The surface covered by the binder in this run was largely helical: a short helix near the target's N-terminus and a longer one near its C-terminus, bordered by a stretch of strand and loop. The target was a glycoside hydrolase family protein from Enterobacteriaceae, possibly a single domain of it, and the binder was a 118-residue nanobody (VHH). Every structure and outcome here was predicted by computer, and none was measured in an experiment.

Target sequence: MDIKTRLIDYEGSRAYQTRMGYFRNNKYYPYKDSEGLLTVGFGHKVLQGENFNNGITEIDAIRLLEKDIAIAENQLTKL

Starting nanobody: EVQLQASGGGLVQPGGSLRLSCAASGIHSIILSMSWYRQAPGKQREVVATITFLGRTNYQDSVEGRFTISRDMAKNTVYLQMNSLKPEDTAVYFCNARILSGGRRNYWGQGTQVTVSS

Co-folded model of the target and the binder:
Amino acid sequence: MDIKTRLIDYEGSRAYQTRMGYFRNNKYYPYKDSEGLLTVGFGHKVLQGENFNNGITEIDAIRLLEKDIAIAENQLTKL
Amino acid sequence: EVQLQASGGGLVQPGGSLRLSCAASGIHSIILSMSWYRQAPGKQREVVATITFLGRTNYQDSVEGRFTISRDMAKNTVYLQMNSLKPEDTAVYFCNARILSGGRRNYWGQGTQVTVSS
Repeated sequence: MDIKTRLIDYEGSRAYQTRMGYFRNNKYYPYKDSEGLLTVGFGHKVLQGENFNNGITEIDAIRLLEKDIAIAENQLTKL
Repeated sequence: EVQLQASGGGLVQPGGSLRLSCAASGIHSIILSMSWYRQAPGKQREVVATITFLGRTNYQDSVEGRFTISRDMAKNTVYLQMNSLKPEDTAVYFCNARILSGGRRNYWGQGTQVTVSS
């Protein structure tokens, strides 16, 4: 299943980030989530040593999401 | 605020069926997976079934073939169809959502009681 196809079904994240000003000028900017953790794109936690303060493109946000999903899918196979 | 509302529990005779629902609201990030857990009195909470962002499912051996997890993406709702219920399925059932935001947070719903007895 293509990840972009799944993102079509997940409309709330982009609409929300646009409303809050976290997505603007075709870029995703870091924001603090409800727990105060620095987050960017489709829910990527900003790690020590990373800097996304100038925003990231949608392609980069998707690339981060692909990595994060791969980790989550691998953890499921251990059930 | 993130809320998971589980419902559909009840009292049923052995061999009966129930359908649990869990509706998620207040989530502004990707849901990586949704799972059903159960906890019987005096026992640890255990995973029963999981459905992932890509639609892959996984089941505990004791329920495979009897339980089916499914999802309605438009409603942010996950279901657990429980068929051929046995007394050992008696437990409080909890839904769980693992989201991507902030490094993979887990949110839990309130439990719904399932009781299988004659």

Residues are numbered sequentially along each chain, without an antibody numbering scheme. The starting nanobody could not be placed reliably on the target. It served as the first running best, and each round mutated the running best and was compared with it.

## Round 1: Thr52 to Tyr

Mutating Thr52 to Tyr in the binder's CDR2 gave a design that ranked lower. A large aromatic ring replaced a small hydroxyl-bearing side chain, but neither version docked convincingly, so no contact could explain the drop. Thr52 stayed.

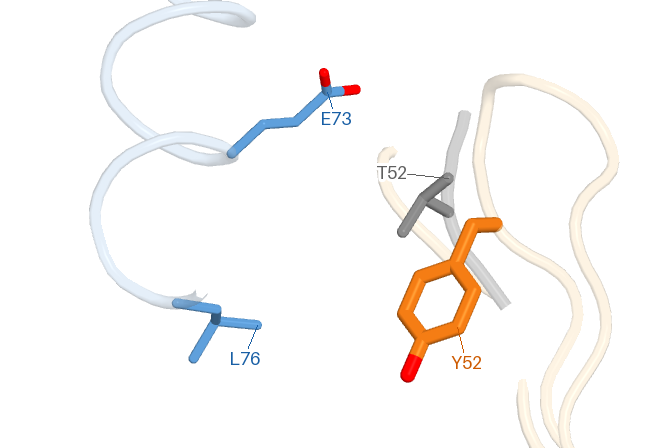
Thr52 to Tyr near target Glu73 and Leu76, with the old side chain in gray, the new one in orange and target residues in blue. Here and below, any dashes link polar atoms that lie close in one sampled model; the text counts only contacts that most of the models share.

## Round 2: Ser101 to Thr

Ser101 to Thr, in CDR3, left the ranking about where it was. The mutation preserved the hydroxyl and added only a methyl group. The binder's placement remained uncertain, and Ser101 was retained.

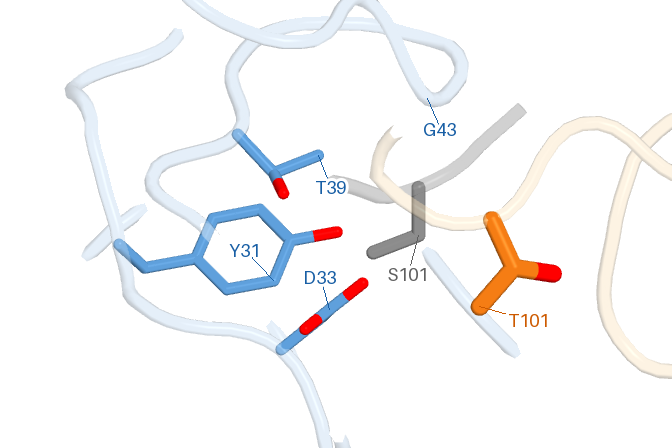
Ser101 to Thr, with target Tyr31, Asp33, Thr39 and Gly43.

## Round 3: Ile30 to Leu

In CDR1, Ile30 to Leu made a poorer predicted binder. These side chains are equally large and similarly hydrophobic, differing in where they branch. Without a dependable pose for either, the cause was unclear, and the mutation was dropped.

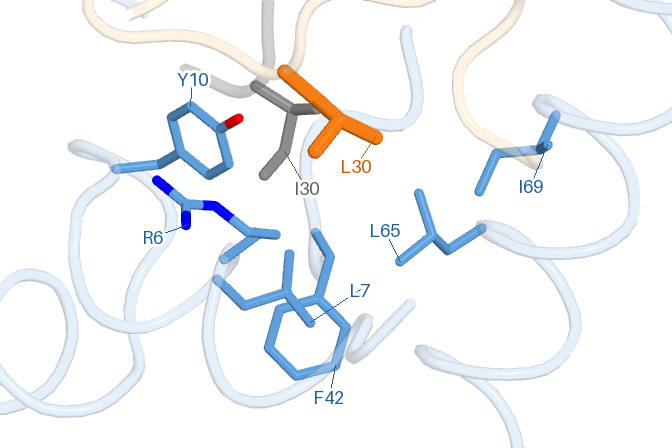
Ile30 to Leu, with target residues including Leu7, Tyr10, Leu65 and Ile69.

## Round 4: Arg98 to Phe

With Arg98 to Phe in CDR3, the design ranked about the same. The arginine had no trustworthy position on the target, while the new ring just grazed target Leu76. Trading a positive charge for that faint hydrophobic contact brought no evident benefit, so Arg98 stayed.

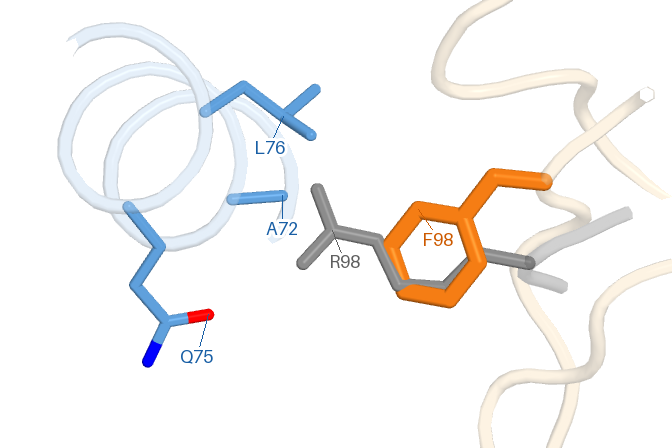
Arg98 to Phe, with target Ala72, Gln75 and Leu76.

## Round 5: Leu100 to Arg

The design carrying Leu100 to Arg, also in CDR3, ranked lower. A hydrophobic side chain became a long, charged one, but both complexes were too uncertain to tie the loss to a contact. Leu100 was kept.

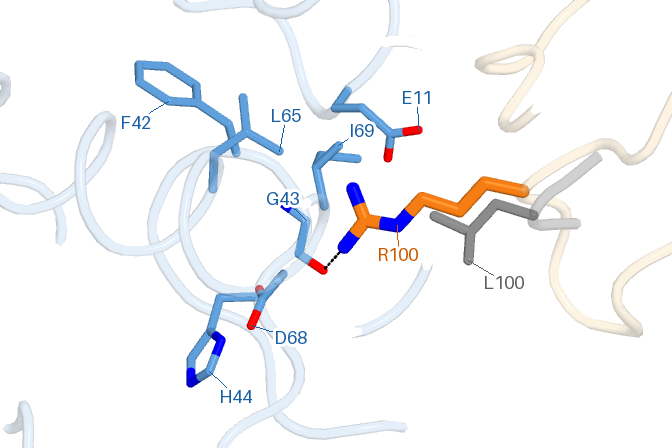
Leu100 to Arg, with the old binder laid onto the new pose and target residues including Phe42, Gly43, Leu65 and Asp68.

## Round 6: Gly55 to Val

Gly55 to Val, in CDR2, made no real difference to the ranking. The glycine version had no settled pose, whereas the valine rested against target Met1. The two hydrophobic side chains were compatible, but a contact at the very end of a chain may be worth little. The running best was unchanged.

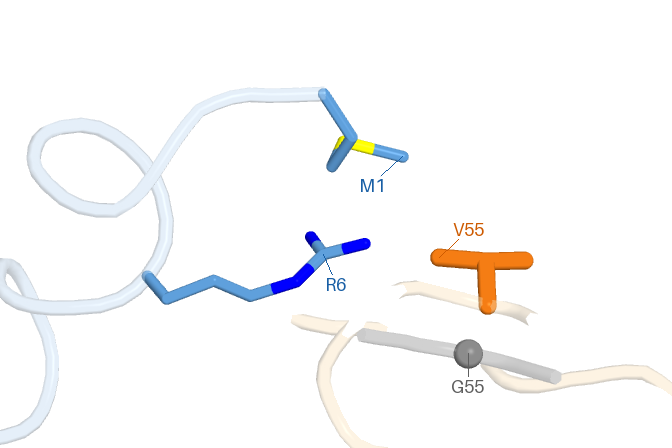
Gly55 to Val, with target Met1 and Arg6.

## Round 7: Tyr107 to Asn

At the end of CDR3, Tyr107 to Asn produced a better predicted binder, which became the running best. The tyrosine version had lacked a reliable pose, and the asparagine made no persistent contact with the target. Contacts therefore did not explain the gain, although the smaller residue may have let CDR3 sit differently.

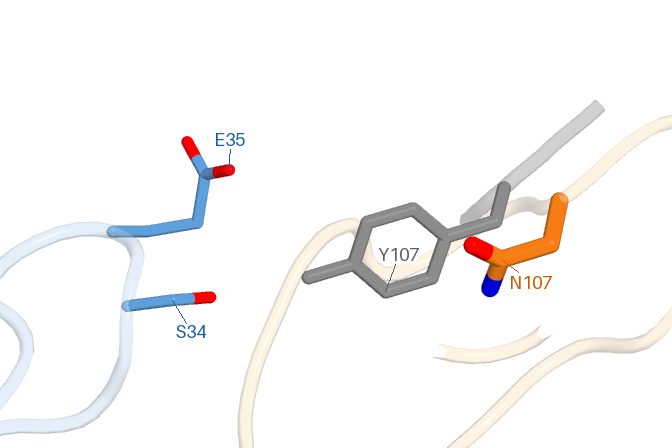
Tyr107 to Asn, with target Ser34 and Glu35.

## Round 8: Arg104 to Gln

The modelled interface improved with Arg104 to Gln in CDR3, and the mutation was carried forward. The arginine had only brushed target Glu35. The glutamine lay against Ala72 and hydrogen-bonded to Gln75 on the target's long helix, where a shorter, neutral amide seemed to fit well.

The pose shifted too. Binder Leu32 gained contact with target Ile69, the backbone of binder Phe53 bonded to target Glu73, and binder Leu54 moved from target Ile69 to Met1. Binder Ser101 lost both its packing against target Gly43 and its hydrogen bond to that residue's backbone. The gain may have reflected this whole rearrangement.

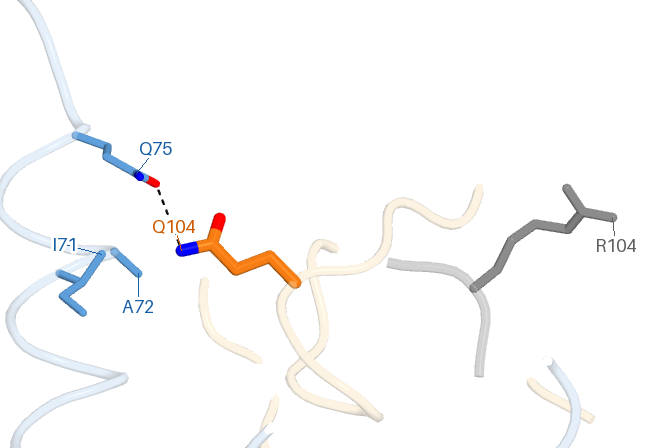
Arg104 to Gln, with the old binder laid onto the new pose and target Ile71, Ala72 and Gln75.

## Round 9: Phe53 to Val and Leu54 to Phe

Phe53 to Val and Leu54 to Phe, made together in CDR2, ranked lower and were discarded. Phe53 had leaned on target Met1, Arg6 and Ile69, with its backbone hydrogen-bonded to Arg6 and Glu73. The smaller valine kept only the packing against Arg6. Leu54 had touched target Met1 and Glu73, and its backbone also bonded to Glu73. Phe54 contacted Ile69 and Glu73 without that bond.

Moving the ring along by one residue apparently disturbed the loop's backbone hydrogen bonding, though the two mutations' effects could not be separated.

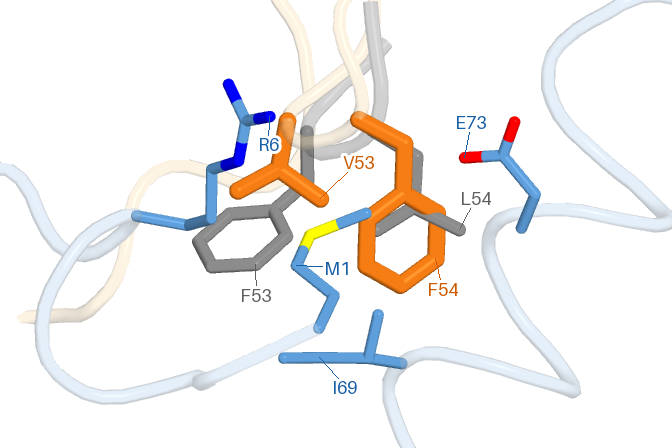
Phe53 to Val and Leu54 to Phe, with target Met1, Arg6, Ile69 and Glu73.

## Round 10: Thr52 to Arg

Thr52 to Arg, in CDR2, gave a far poorer predicted binder. The threonine had hydrogen-bonded to target Glu73 while nestling against Glu73 and Leu76. With arginine, the binder no longer docked reliably, despite the opposite charge offered by the glutamate. Since tyrosine had also ranked lower here, the position probably had little room for a large side chain. Thr52 remained.

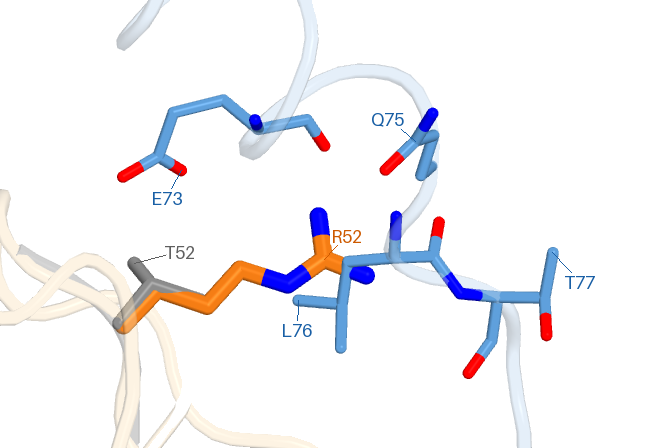
Thr52 to Arg, with the variant laid onto the earlier design's pose and target Glu73, Gln75, Leu76 and Thr77.

## Round 11: Ile31 to Leu and Tyr59 to Phe

Combining Ile31 to Leu in CDR1 with Tyr59 to Phe in CDR2 gave a design that ranked higher, and both joined the running best. Neither residue at position 31 held a lasting contact with the target. Tyr59 had skimmed target Lys78 and Leu79, and Phe59, lacking the hydroxyl, skimmed only Leu79. Elsewhere, binder Phe53 picked up a hydrophobic contact with target Ile3. That may have helped, but neither mutation could be credited individually.

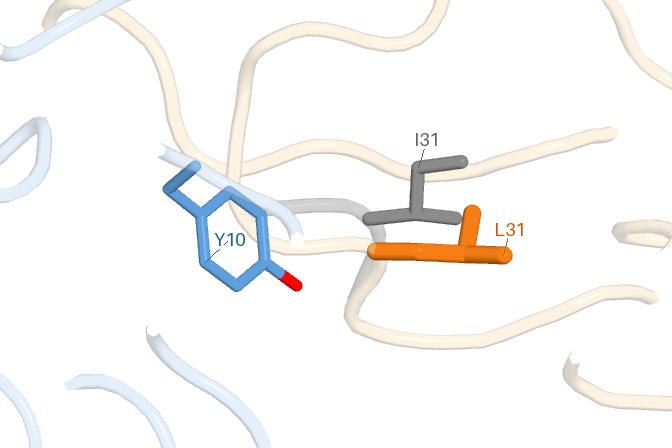
Ile31 to Leu, with target Tyr10.

## Round 12: Ser33 to Gly

When the binder's Ser33 was mutated to Gly in CDR1, the modelled interface improved, and this design became the running best. Both residues made only glancing contact with target Leu76, so the contacts offered no explanation. Removing a hydroxyl near a hydrophobic residue, or freeing the loop's backbone, might have eased the fit.

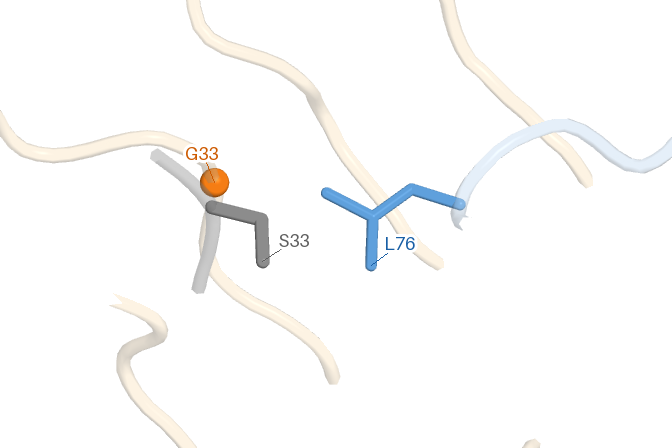
Binder Ser33 to Gly, with target Leu76.

## Round 13: Arg98 to Lys and Gly102 to Ser

The CDR3 pair Arg98 to Lys and Gly102 to Ser ranked far lower and was not kept. Arg98 had hydrogen-bonded to target Gln75 and lain against Leu76. Lysine preserved the charge and the Leu76 contact but lost the bond. Gly102 had formed a backbone-to-backbone hydrogen bond with target Gly43, whereas serine made no stable contact, perhaps because that turn needed glycine's flexibility.

Binder Phe53 also lost its packing and backbone bond with target Arg6. Binder Leu54 gained contact with target Ile69, and framework Arg71 was no longer close to the like charge of Arg6, but these changes evidently did not compensate. Either mutation, or both, could have driven the decline.

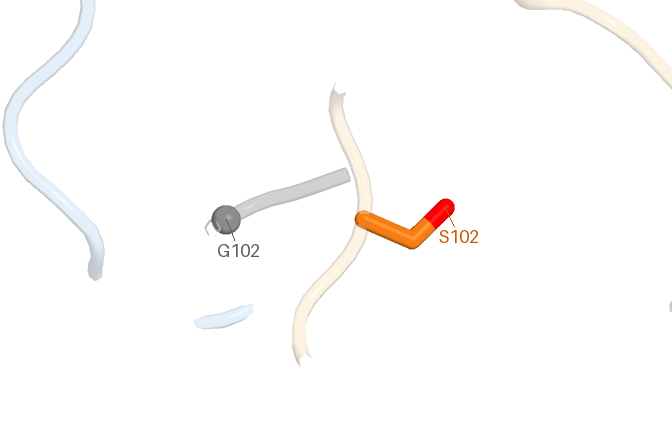
Gly102 to Ser, with the old binder laid onto the new pose and no target residue close enough to be drawn.

## Round 14: Arg98 to Phe

Made on the current running best, Arg98 to Phe caused the modelled interface to deteriorate sharply, and it was dropped. The ring still met target Leu76 but could not replace the arginine's hydrogen bond to Gln75. Binder Gln104 also lost contact with target Ala72. The same mutation had been neutral in round 4, plausibly because the arginine then had no established interaction to lose.

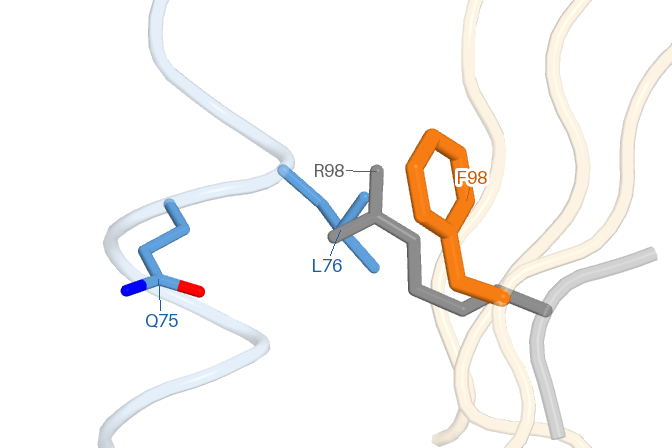
Arg98 to Phe, with target Gln75 and Leu76.

## Round 15: Arg98 to Glu

Arg98 to Glu likewise ranked far lower. Reversing the charge and shortening this CDR3 side chain left no credible pose, where arginine had engaged target Gln75 and Leu76. Together with the lysine and phenylalanine variants, this suggested that the docked binder benefited from arginine's combination of reach and hydrogen-bond donors. Arg98 stayed.

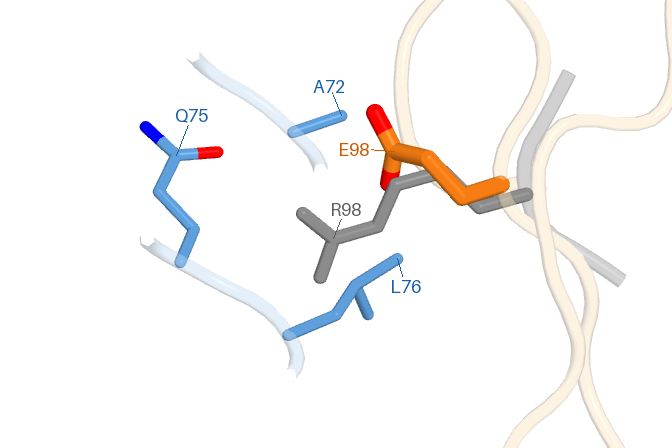
Arg98 to Glu, with the variant laid onto the earlier design's pose and target Ala72, Gln75 and Leu76.

## Round 16: Ser35 to Met

Mutating the binder's Ser35 to Met, in CDR1, left the ranking essentially level. The serine had scarcely reached target Leu76, while the longer, hydrophobic methionine sat against it. Binder Ile30 also gained contact with target Leu7, but binder Arg98 lost its hydrogen bond to target Gln75. These changes may have cancelled out, and Ser35 was retained.

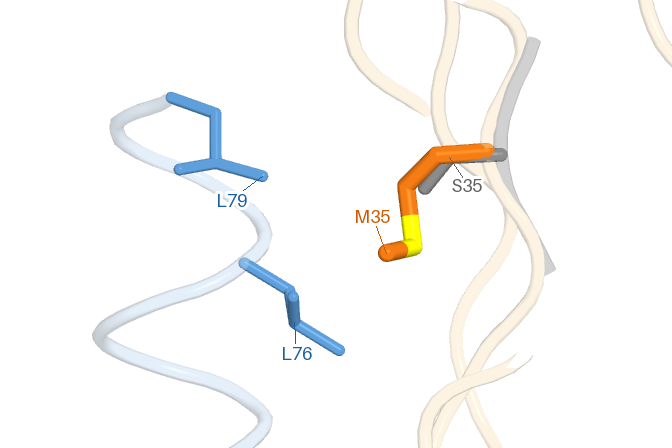
Binder Ser35 to Met, with target Leu76 and Leu79.

## Round 17: Arg105 to Ala

A much poorer predicted binder resulted from Arg105 to Ala in CDR3, and the mutation was rejected. The arginine had formed a salt bridge with target Asp33 and rested against Glu35, a good match for that acidic patch. Alanine held on to neither.

Binder Gly102 also lost its backbone bond with target Gly43, and binder Phe53 its backbone bond to target Arg6. Contact with target Ile69 passed from binder Leu32 to Leu54. Losses this widespread suggested that the salt bridge had helped position the whole binder.

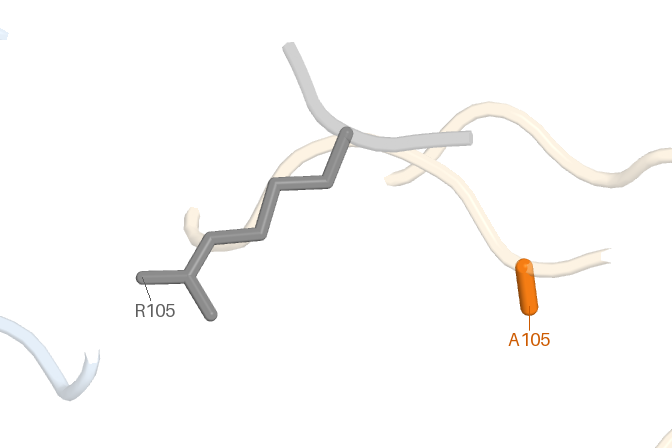
Arg105 to Ala, with the old binder laid onto the new pose and no target residue close enough to be drawn.

## The overall best design

The overall best was the design from round 12, carrying Ile31 to Leu, Ser33 to Gly, Tyr59 to Phe, Arg104 to Gln and Tyr107 to Asn. It ranked far higher than the start, and its interface was predicted with confidence.

Final nanobody: EVQLQASGGGLVQPGGSLRLSCAASGIHSILLGMSWYRQAPGKQREVVATITFLGRTNFQDSVEGRFTISRDMAKNTVYLQMNSLKPEDTAVYFCNARILSGGQRNNWGQGTQVTVSS

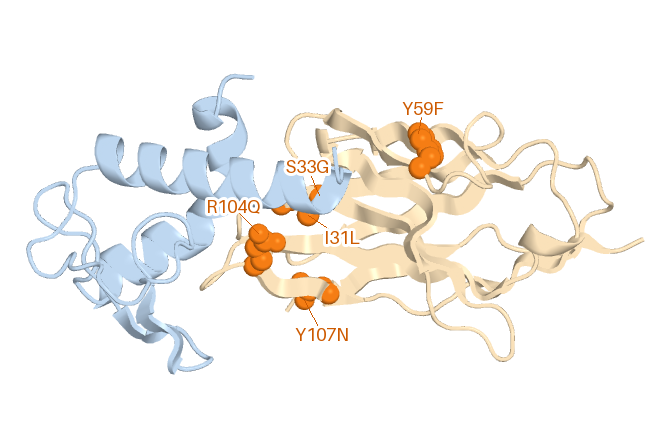
The final complex, with the target in pale blue, the binder in pale orange and the side chains that differ from the start as orange spheres.

## What this target wants from a binder

The predictions favored a close fit along the target's long helix. A small hydrogen-bonding side chain at binder position 52 and the backbone of Phe53 and Leu54 engaged target Glu73. Binder Arg98 and the neutral amide of Gln104 bonded to target Gln75. Around these bonds, binder Leu32 and Phe53 covered target Ile69, binder Thr50, Thr52 and Arg98 surrounded target Leu76, and binder Ile30 set a hydrophobic side chain against target Tyr10 and Leu65.

At the neighboring strand and loop, the models favored arginine at binder position 105 for target Asp33 and Glu35. Binder Gly102 and Gly103 paired their backbones with target Gly43, with binder Leu100 alongside. Away from the main contacts, glycine at binder position 33 and asparagine at 107 were preferred, for reasons that remained unclear.

The predictions argued against large side chains at binder position 52, swapping the aromatic ring from 53 to 54, replacing Arg98 in the docked binder, and truncating Arg105. Extra hydrophobic contact brought no predicted gain when it came at the cost of an existing hydrogen bond.